Target, a LysR family transcriptional regulator from Paenibacillaceae (perhaps one domain of it): MSIWLIGSLEGGYFVELRQLEYFIQICKSGSFTKAKEELGVTQPTLSQQIRVLEDENNIPLFDRVNRGVEVTEAGKVLLNKGNAIMELLEEVRNEIHNRRHKTIESISIGC
Starting binder, an antibody Fv with heavy and light variable domains: VH: QVQLQQSGPEVVKPGASVKMSCKASGYSFVLFNIHWVRQKPGQGLDWIGYIRPYDGKADYDEKFKGKATLTSDTSTSTAYMELSSLRSEDTAVYYCARTHPDDYDIIAFAYWGQGTLVTVSS VL: DIVMTQSPDSLAVSLGERVTMNCKSSQSLLDSDDGNNYLAWYQQKPGQSPKLLIYWASTRASGVPDRFSGSGSGTDFTLTISSVQAEDVAVYYCQQSYDGITFGGGTKLEIK

Here is the predicted structure of the unmutated complex.
């Protein structure tokens, strides 16, 4: 399920969760080709989303010097903080899941 | 709509320096490197180097180290190449070029300037 | 340094003929991690800047006619024009981007 990060109507957020997932996967995989396979998307789709992210912030996240992926200093910041964001989202998901289980068990017992 | 517009032809004497420009439009200048390529009269293409506008890093093919200096000005979206200590064998057309827009793994030049002719004559 | 060798240096063909020209690299251009060959082809018509035709050995760039195709892998690559037209008179260059950037010496195509 795509979680739409509510950017402000005027661009209060500089990254969408999908773009962040794509960016992290590209860094992890070391190439756009490998990342598209892991994500189950086309390479034009992947490149397009990273392009939008870089254009909206006017800051390159990858260098385009030789074959392969080199992450810029701005990209390293996004990678480090992006990983922390994704960990927090997983913690939220887990906490909500645990409350669902507790609620279901309470209803079953109270009946 | 990506356009690279280069400065006009130069005629210079041996020993002089020349600085040419490559003005970019139709895209975010800081997001793409500008590469430079030499073509001597009647000959093929030689890669010179690139400039990274984001932080000003440049890198050069070994035979152009000390000959070419690459810079950029992000406020005017313009890349520059300075050639020093010119000799007659430096007479050539010099192109600026940018890579394909839709793939980060491709170093293939989809956009080219019109070229700047530098003529070194005694 | 990866040396790029093109052959033939020049050729002349009749309109409508099929043309092949070759590009050899001194090292493999195939990246085993992503499966891509880092080889591009350019067309340069007289008095004009180079124009990208093919990248990744076989992917046609936008706006390039279907009669142009690239093939090959590793060290041996071919550019094919299936039915040569008058506007195809040009010099054709291959270029590697596997390690640094180097161009081949070119193949000049003429019409008889």
């Amino acid at each position: 399920m795509s979680i739409w990060l509510i950017g402000s109507l005027e661009g209060g957020y500089f990254v969408e969760l999908r773009q962040l997932e794509y960016f992290i996967q590209i860094c992890k995989s070391g190439s756009f080709t490998k990342a598209k396979e892991e994500l189950g998307v086309t390479q034009p789709t992947l490149s397009q989303q990273i392009r939008v992210l870089e254009d909206e912030n006017n800051i390159p996240l990858f260098d385009r010097v030789n074959r392969g992926v080199e992450v810029t200093e701005a990209g390293k910041v996004l990678l480090n903080k992006g990983n922390a964001i994704m960990e927090l989202l997983e913690e939220v998901r887990n906490e909500i899941h645990n409350r669902r289980h507790k609620t279901i068990e309470s209803i079953s017992i109270g009946c | 709509q990506v356009q690279l517009q280069q400065s006009g032809p130069e005629v210079v004497k041996p020993g002089a320096s020349v600085k040419m420009s490559c003005k970019a439009s139709g895209y975010s200048f800081v997001l793409f490197n500008i590469h430079w390529v030499r073509q001597k009269p009647g000959q093929g293409l030689d890669w010179i180097g690139y400039i990274r506008p984001y932080d000003g890093k440049a890198d050069y093919d070994e035979k152009f180290k000390g000959k070419a200096t690459l810079t950029s000005d992000t406020s005017t979206s313009t890349a520059y190449m300075e050639l020093s200590s010119l000799r007659s064998e430096d007479t050539a057309v010099y192109y600026c070029a940018r890579t394909h827009p839709d793939d980060y793994d491709i170093i293939a030049f989809a956009y080219w300037g019109q070229g700047t002719l530098v003529t070194v004559s005694s | 340094d990866i040396v790029m060798t093109q052959s033939p240096d020049s050729l002349a063909v009749s309109l409508g003929e099929r043309v092949t020209m070759n590009c050899k690299s001194s090292q493999s251009l195939l990246d085993s991690d992503d499966g891509n060959n880092y080889l591009a082809w350019y067309q340069q018509k007289p008095g004009q800047s180079p124009k990208l035709l093919i990248y990744w050995a076989s992917t046609r760039a936008s706006g390039v006619p279907d009669r142009f195709s690239g093939s090959g892998s590793g060290t041996d690559f071919t550019l094919t024009i299936s039915s040569v037209q008058a506007e195809d008179v040009a010099v054709y260059y291959c270029q590697q981007s596997y390690d640094g950037i180097t161009f081949g010496g070119g193949t000049k195509l003429e019409i008889k």

The binder meets the target on helix residues Phe32 to Lys34, Gln43, Ser47, Ile50, Arg51, Glu54 and Asp55, on strand residues Phe62 to Val65, Gly68 and Val69, and on the loops between and beside them, including Asn58 to Pro60, Asn66 and Arg67. The patch mixes greasy side chains with several charged ones, notably the arginines at 51, 64 and 67.

Binder residues carry a prefix, H: for the heavy chain and L: for the light chain; residues without one belong to the target. Numbering simply runs along each chain, not by an antibody scheme. All structures and binding effects here are computed, and however plausible they look, none has been measured. Each step changes the parent sequence, meaning the best design so far, and a substitution is kept only if predicted binding improves.

Problem: Does combining H:Asp105→Tyr in CDR-H3 with L:Asp31→Glu and L:Asp33→Ser in CDR-L1 improve binding to the target?
Solution: No, it is predicted to make binding worse, so the parent sequence stands. H:Asp105 starts with a side-chain hydrogen bond to the backbone of Phe32; Tyr instead lies against Phe32 and Arg67 and bonds to Gln43. L:Glu31 keeps the salt bridge with Arg67, but L:Ser33 loses the one L:Asp33 makes with Lys34, probably because Ser is uncharged. The three changes can't be judged separately.

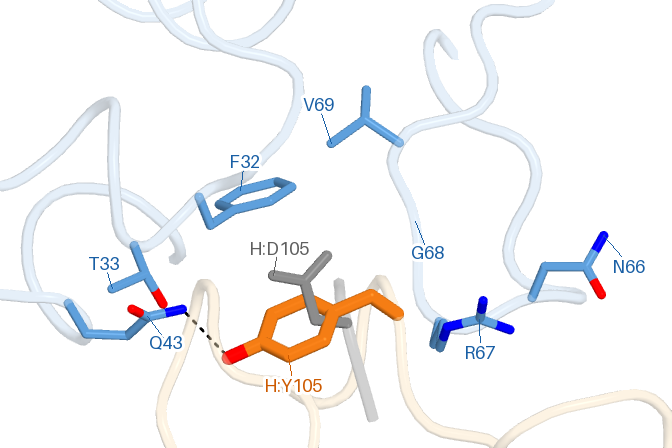
Close-up of H:Asp105→Tyr, with the old side chain gray, the new one orange, and target residues including Phe32, Gln43 and Arg67 blue. In every panel, a dashed line is a polar contact in that particular model; the text counts only contacts that most of the models share.

Problem: Which direction does the affinity for the target move with H:Thr99→Asp, early in CDR-H3?
Solution: Upward, by prediction, and the parent sequence now carries Asp99. H:Thr99 has no lasting contact with the target, whereas Asp lies against Arg64 and forms a salt bridge with it. The likely reason is charge: an acid now faces a base.

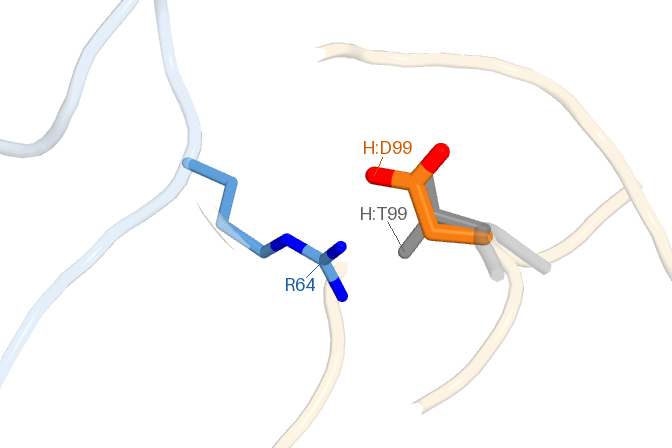
Close-up of H:Thr99→Asp beside target residue Arg64.

Problem: Can you tell me, please, whether binding to the target gets worse or better with the H:Asp105→Thr variant?
Solution: Worse, most likely, so H:Asp105 stays. In the current parent sequence, its side chain hydrogen-bonds to Thr33 and to the backbone of Phe32 and Thr33, and its backbone pairs with Gly68. Thr keeps only packing against Phe32. Uncharged Thr seems a poor substitute for the acid's hydrogen bonding, and this time the position is tested alone.

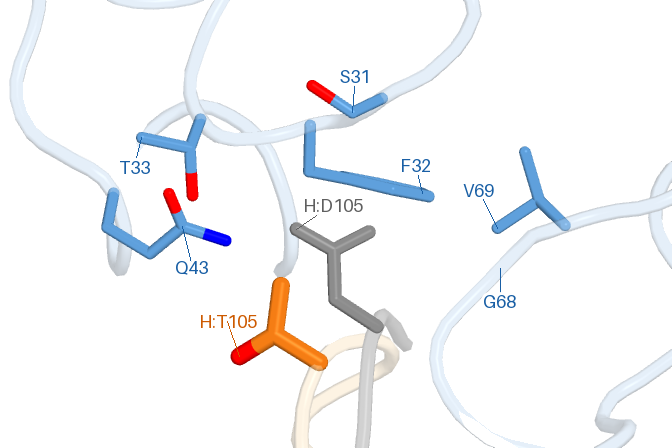
Close-up of H:Asp105→Thr near target residues Phe32, Thr33 and Gly68.

Problem: I'm deciding whether to order the variant with H:Tyr54→Glu in CDR-H2 plus H:Asp103→Ser and H:Tyr104→Gly in CDR-H3. Does it bind the target better or worse than the parent sequence?
Solution: Worse; predicted binding drops a long way, and none of the three is kept. H:Tyr104 sits among Phe32, Ser47, Ile50, Arg51 and Glu54, with hydrogen bonds to the last two. Gly has no side chain to fill that space, which probably hurts. H:Glu54 loses contact with Thr72, H:Ser103 loses hydrogen bonds to Gln43 and Arg64, and the H:Asp99 salt bridge goes too, so the blame is shared.

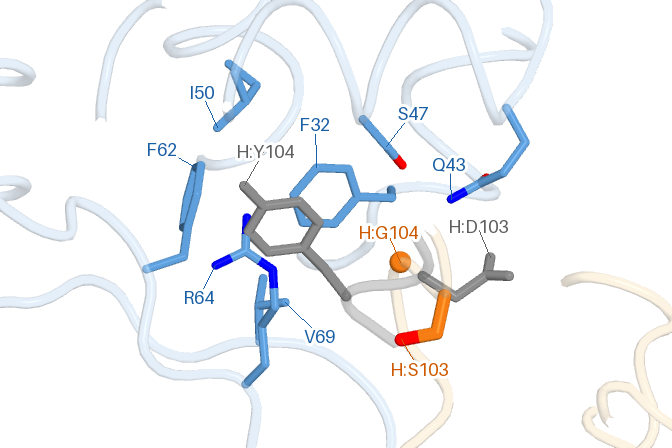
Close-up of H:Tyr104→Gly and H:Asp103→Ser near target residues Phe32, Gln43, Ser47, Ile50 and Arg64.

Problem: Choose one label for H:Leu31→Tyr, in CDR-H1: beneficial, detrimental, or neutral.
Solution: Detrimental, and strongly so by prediction; Leu stays. H:Leu31 nestles against Glu54, Asp55, Ile59 and Pro60. Tyr gives up Glu54 but gains Asn58, including a hydrogen bond. Meanwhile its neighbors H:Ser28, H:Val30 and H:Phe32 lose their own contacts with Asn58 and Arg51. Perhaps the larger ring crowds this loop.

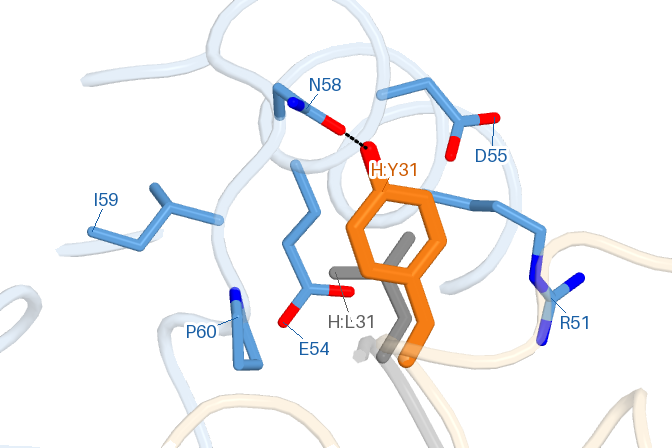
Close-up of H:Leu31→Tyr near target residues Glu54, Asp55, Asn58, Ile59 and Pro60.

Problem: Does H:Asn33→Met, also in CDR-H1, improve binding to the target?
Solution: No, it is predicted to make binding worse, and Asn remains. H:Asn33 hydrogen-bonds through its side chain to Asp63 and to the backbone of Arg64. Met swaps both bonds for packing against Arg64 and Val65. At this polar spot, a greasy side chain probably can't repay the lost hydrogen bonds.

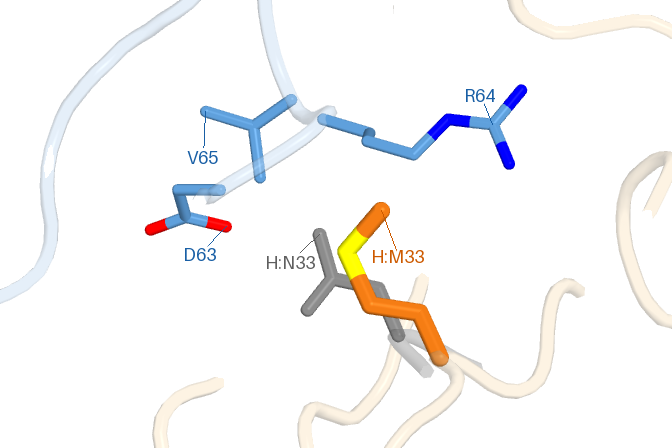
Close-up of H:Asn33→Met near target residues Asp63, Arg64 and Val65.

Problem: Which direction does the affinity for the target move with H:Asp99→Glu?
Solution: Upward again, by prediction, so Glu99 replaces Asp99 in the parent sequence. Both acids lie against Arg64 and form a salt bridge with it. Glu is one carbon longer, which may suit the pairing better, but the contacts alone don't show why: some backbone hydrogen bonds appear nearby while H:Asn33 and H:Asp103 each lose a bond.

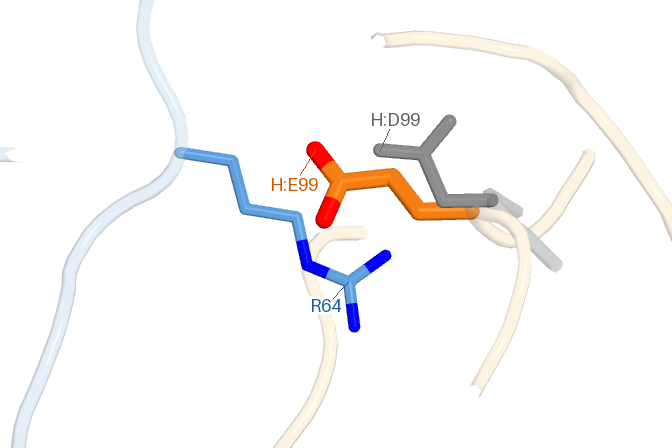
Close-up of H:Asp99→Glu beside target residue Arg64.

Problem: Can you tell me, please, whether binding to the target gets worse or better with the H:Tyr104→Asp variant?
Solution: Much worse, most likely, so Tyr is retained. Asp does form salt bridges with Arg51 and Arg64, but it loses contact with Ser47, Ile50 and Glu54, and H:Glu99 loses its own bridge to Arg64. New charge pairs apparently don't make up for the missing aromatic ring.

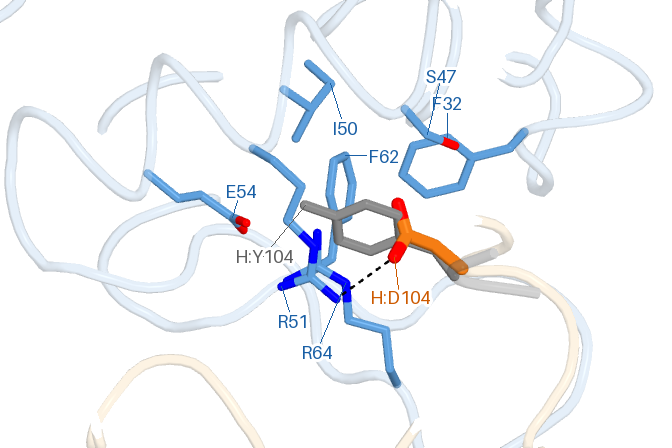
Close-up of H:Tyr104→Asp near target residues Phe32, Ser47, Ile50, Arg51, Glu54 and Arg64.

Problem: I'm deciding whether to order the L:Asp99→Glu variant of this binder, changed in CDR-L3. Does it bind the target better or worse than the parent sequence?
Solution: Neither; predicted binding is about the same, and the substitution isn't carried forward. Either acid makes only slight contact with Asn66. With so little at stake there, one extra carbon would be expected to matter little.

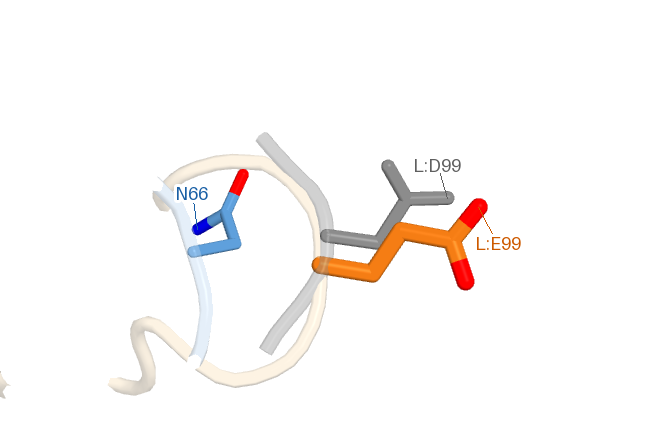
Close-up of L:Asp99→Glu near target residue Asn66.

Problem: Choose one label for H:Tyr104→Arg: beneficial, detrimental, or neutral.
Solution: Detrimental, with a large predicted loss, and Tyr stays. The model can't place the Arg variant with confidence, so there are no new contacts to interpret. Arg is long enough to reach far, but like Gly and Asp it lacks the aromatic ring that fits among Phe32, Ser47, Ile50, Arg51 and Glu54.

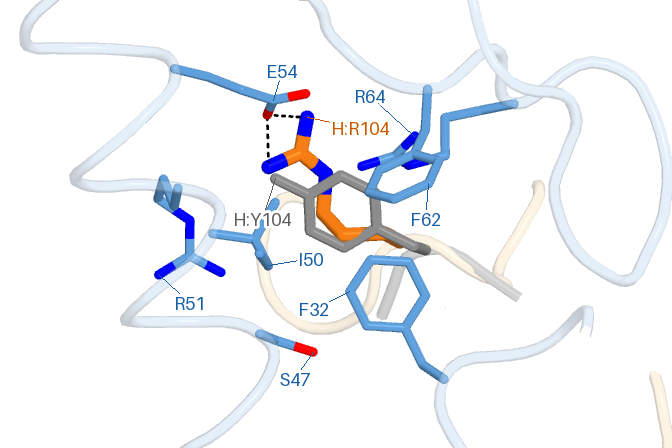
Close-up of H:Tyr104→Arg near target residues Phe32, Ser47, Ile50, Arg51, Glu54 and Arg64.

Problem: Does combining H:Leu31→Gln and H:Phe32→Leu in CDR-H1 with H:Tyr104→Phe in CDR-H3 improve binding to the target?
Solution: No, it is predicted to make binding worse, and the parent sequence is unchanged. H:Phe104 keeps its place against Phe32, Ser47 and Ile50 but, having no hydroxyl, loses the hydrogen bonds to Arg51 and Glu54. H:Gln31 holds on to Glu54 alone, and H:Leu32 has only slight contact with Arg51. Which change costs most is unknown.

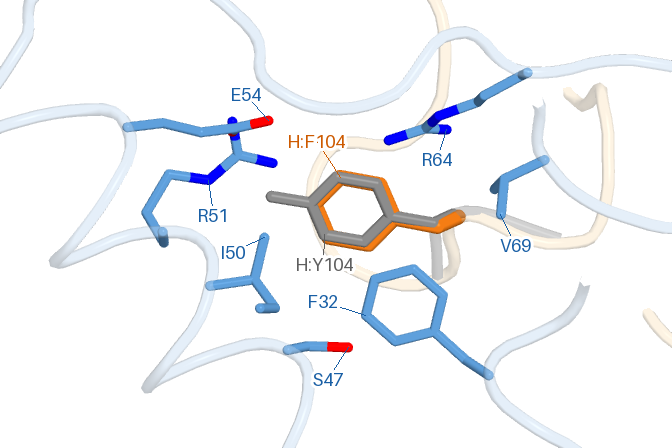
Close-up of H:Tyr104→Phe near target residues Phe32, Ser47, Ile50, Arg51 and Glu54.

Problem: Which direction does the affinity for the target move with H:Val30→Tyr, H:Asp103→Ser and L:Asp99→Thr together?
Solution: Sharply downward, by prediction; all three are dropped. H:Tyr30 still rests on Asn58 and adds Pro60, while H:Ser103 and L:Thr99 have little or no contact. The larger losses lie elsewhere: H:Ser28 and H:Asn33 lose hydrogen bonds, and H:Glu99 loses its salt bridge. The bulk of Tyr30 may disturb the loop, but the trio hides the culprit.

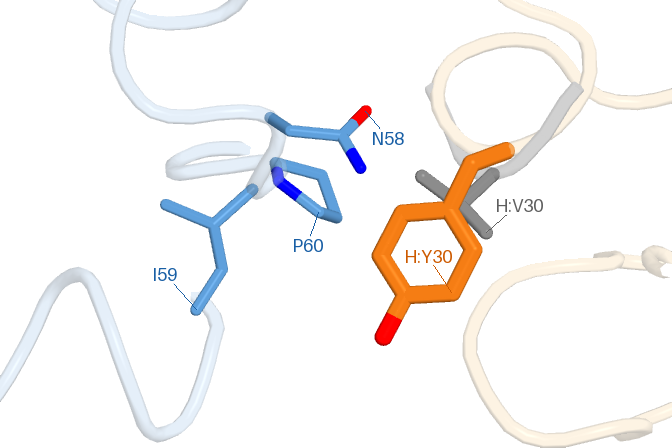
Close-up of H:Val30→Tyr near target residues Asn58, Ile59 and Pro60.

Problem: Can you tell me, please, whether binding to the target gets worse or better with the L:Asp31→Ala variant?
Solution: Most likely neither, and Asp is kept. L:Asp31 forms a salt bridge with Arg67; Ala, small and uncharged, leaves just a light touch. That the prediction hardly moves suggests this bridge contributes little on its own.

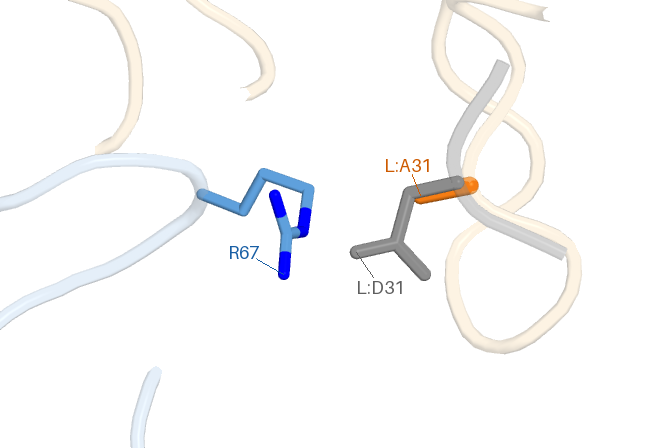
Close-up of L:Asp31→Ala beside target residue Arg67.

Problem: I'm deciding whether to order the L:Gly100→Asn variant, changed in CDR-L3. Does it bind the target better or worse than the parent sequence?
Solution: Neither, it's predicted to be about the same, and Gly stays. Residue 100 hydrogen-bonds to Asn66 through its own backbone, and does so with either side chain. Since the backbone makes the contact, the added side chain seems to bring nothing.

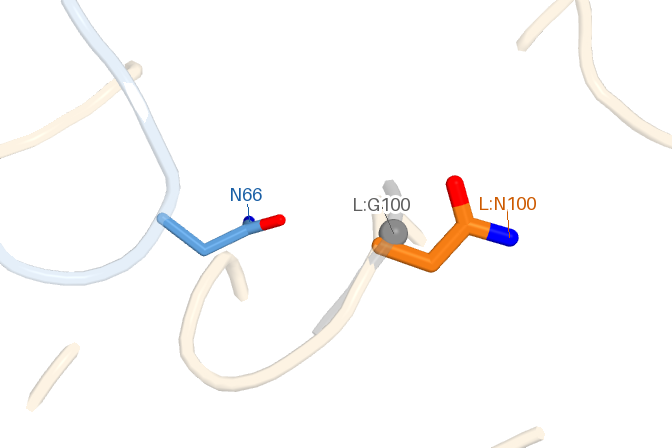
Close-up of L:Gly100→Asn near target residue Asn66.

Problem: Choose one label for H:Pro101→Ile, in CDR-H3: beneficial, detrimental, or neutral.
Solution: Detrimental, by a large predicted margin, so Pro remains. The backbone of H:Pro101 hydrogen-bonds to Arg51 and Arg64. Ile lies against Arg51 but loses both bonds, and H:His100 loses its backbone bond to Arg64. Proline's ring stiffens the backbone, which may help hold this loop in shape.

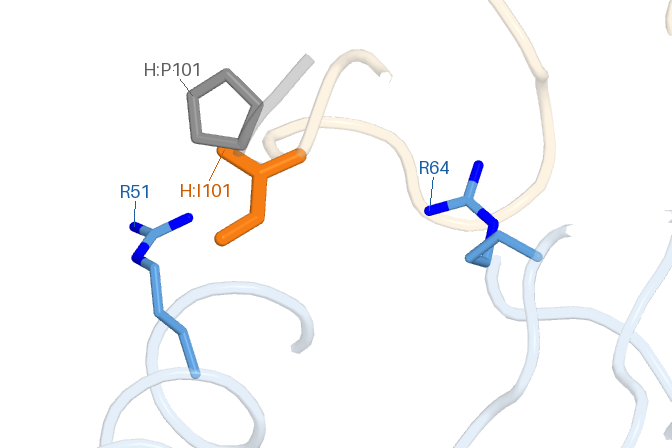
Close-up of H:Pro101→Ile near target residues Arg51 and Arg64.

Problem: Does L:Tyr38→Trp, in CDR-L1, improve binding to the target?
Solution: No, it is predicted to make binding much worse, and Tyr stays. Both aromatic rings lie against Arg67, so the direct contact doesn't explain the drop. The losses appear across in CDR-H3, where H:Glu99, H:His100 and H:Asp102 give up bonds to the target. Trp's extra size may be to blame.

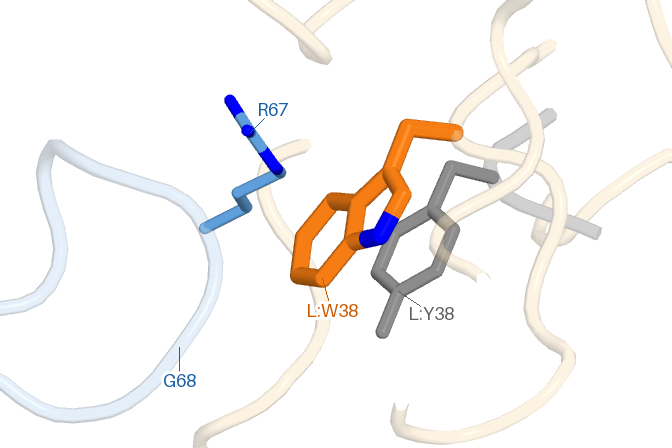
Close-up of L:Tyr38→Trp near target residues Arg67 and Gly68.

Problem: Which direction does the affinity for the target move with H:Ser28→Asn in CDR-H1, H:Ala108→Val in CDR-H3 and L:Asp99→Glu together?
Solution: Upward, by prediction, and all three join the parent sequence. H:Asn28 keeps the hydrogen bond to Asn58, H:Val108 has no lasting target contact, and L:Glu99 now forms a salt bridge with Arg67, opposite charges again. H:Tyr54 also gains a hydrogen bond to Asp63. L:Asp99→Glu was neutral alone, so the gain may come from the other two or from the combination.

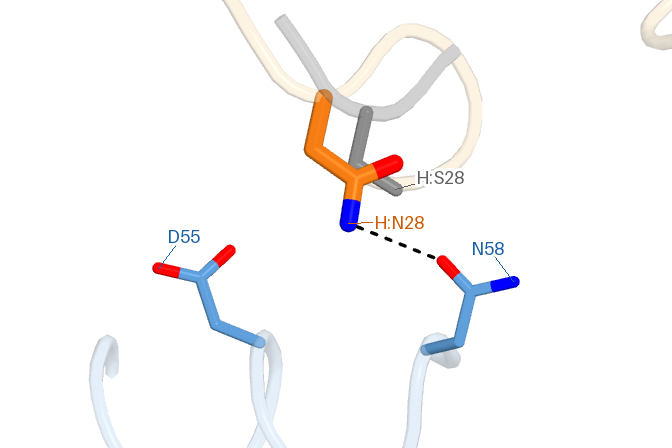
Close-up of H:Ser28→Asn near target residues Asp55 and Asn58.

That last parent sequence is the best design overall, and its binding is predicted to be far stronger than the starting binder's. It differs by H:Ser28→Asn, H:Thr99→Glu, H:Ala108→Val and L:Asp99→Glu.

Best design, heavy and light variable domains: VH: QVQLQQSGPEVVKPGASVKMSCKASGYNFVLFNIHWVRQKPGQGLDWIGYIRPYDGKADYDEKFKGKATLTSDTSTSTAYMELSSLRSEDTAVYYCAREHPDDYDIIVFAYWGQGTLVTVSS VL: DIVMTQSPDSLAVSLGERVTMNCKSSQSLLDSDDGNNYLAWYQQKPGQSPKLLIYWASTRASGVPDRFSGSGSGTDFTLTISSVQAEDVAVYYCQQSYEGITFGGGTKLEIK

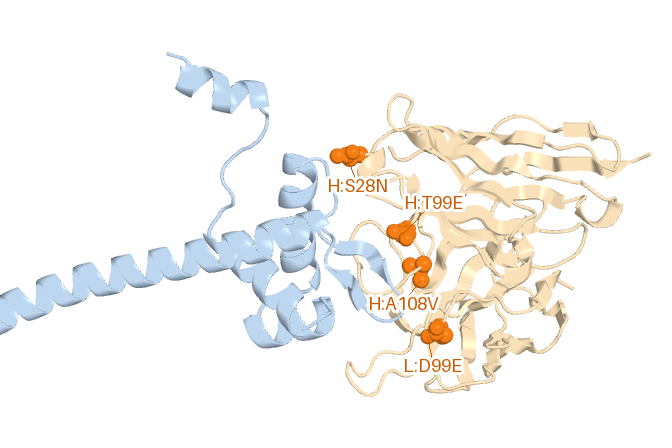
The whole final complex, with the target pale blue, the binder pale orange, and the side chains that differ from the start shown as orange spheres.

So what does this target want from a binder? The predictions favor a heavy chain that does most of the work. At H:99 they favor an acid facing Arg64, with Glu ahead of Asp and both ahead of Thr. At H:104 they favor Tyr: Gly, Asp and Arg all go with large predicted losses, though Gly came with other changes, and Phe appeared only in a losing group. H:105 calls for Asp and its hydrogen bonds around Phe32 and Thr33, H:101 for Pro, and H:33 for a polar Asn rather than Met.

In CDR-H1, H:31 suits a compact, greasy Leu better than Tyr; Gln there remains unresolved, as do the changes at H:30, H:32, H:54 and H:103, which were tried only in groups. On the light chain, L:38 favors Tyr over the bulkier Trp, while L:31 and L:100 tolerate change. L:99 accepts Glu, whose value may depend on its partners.

What to avoid, then, is removing the ring at H:104, trading hydrogen bonds for grease at H:33, or adding bulk at H:31 and L:38. A new salt bridge helps most, on these predictions, where nothing useful is given up for it.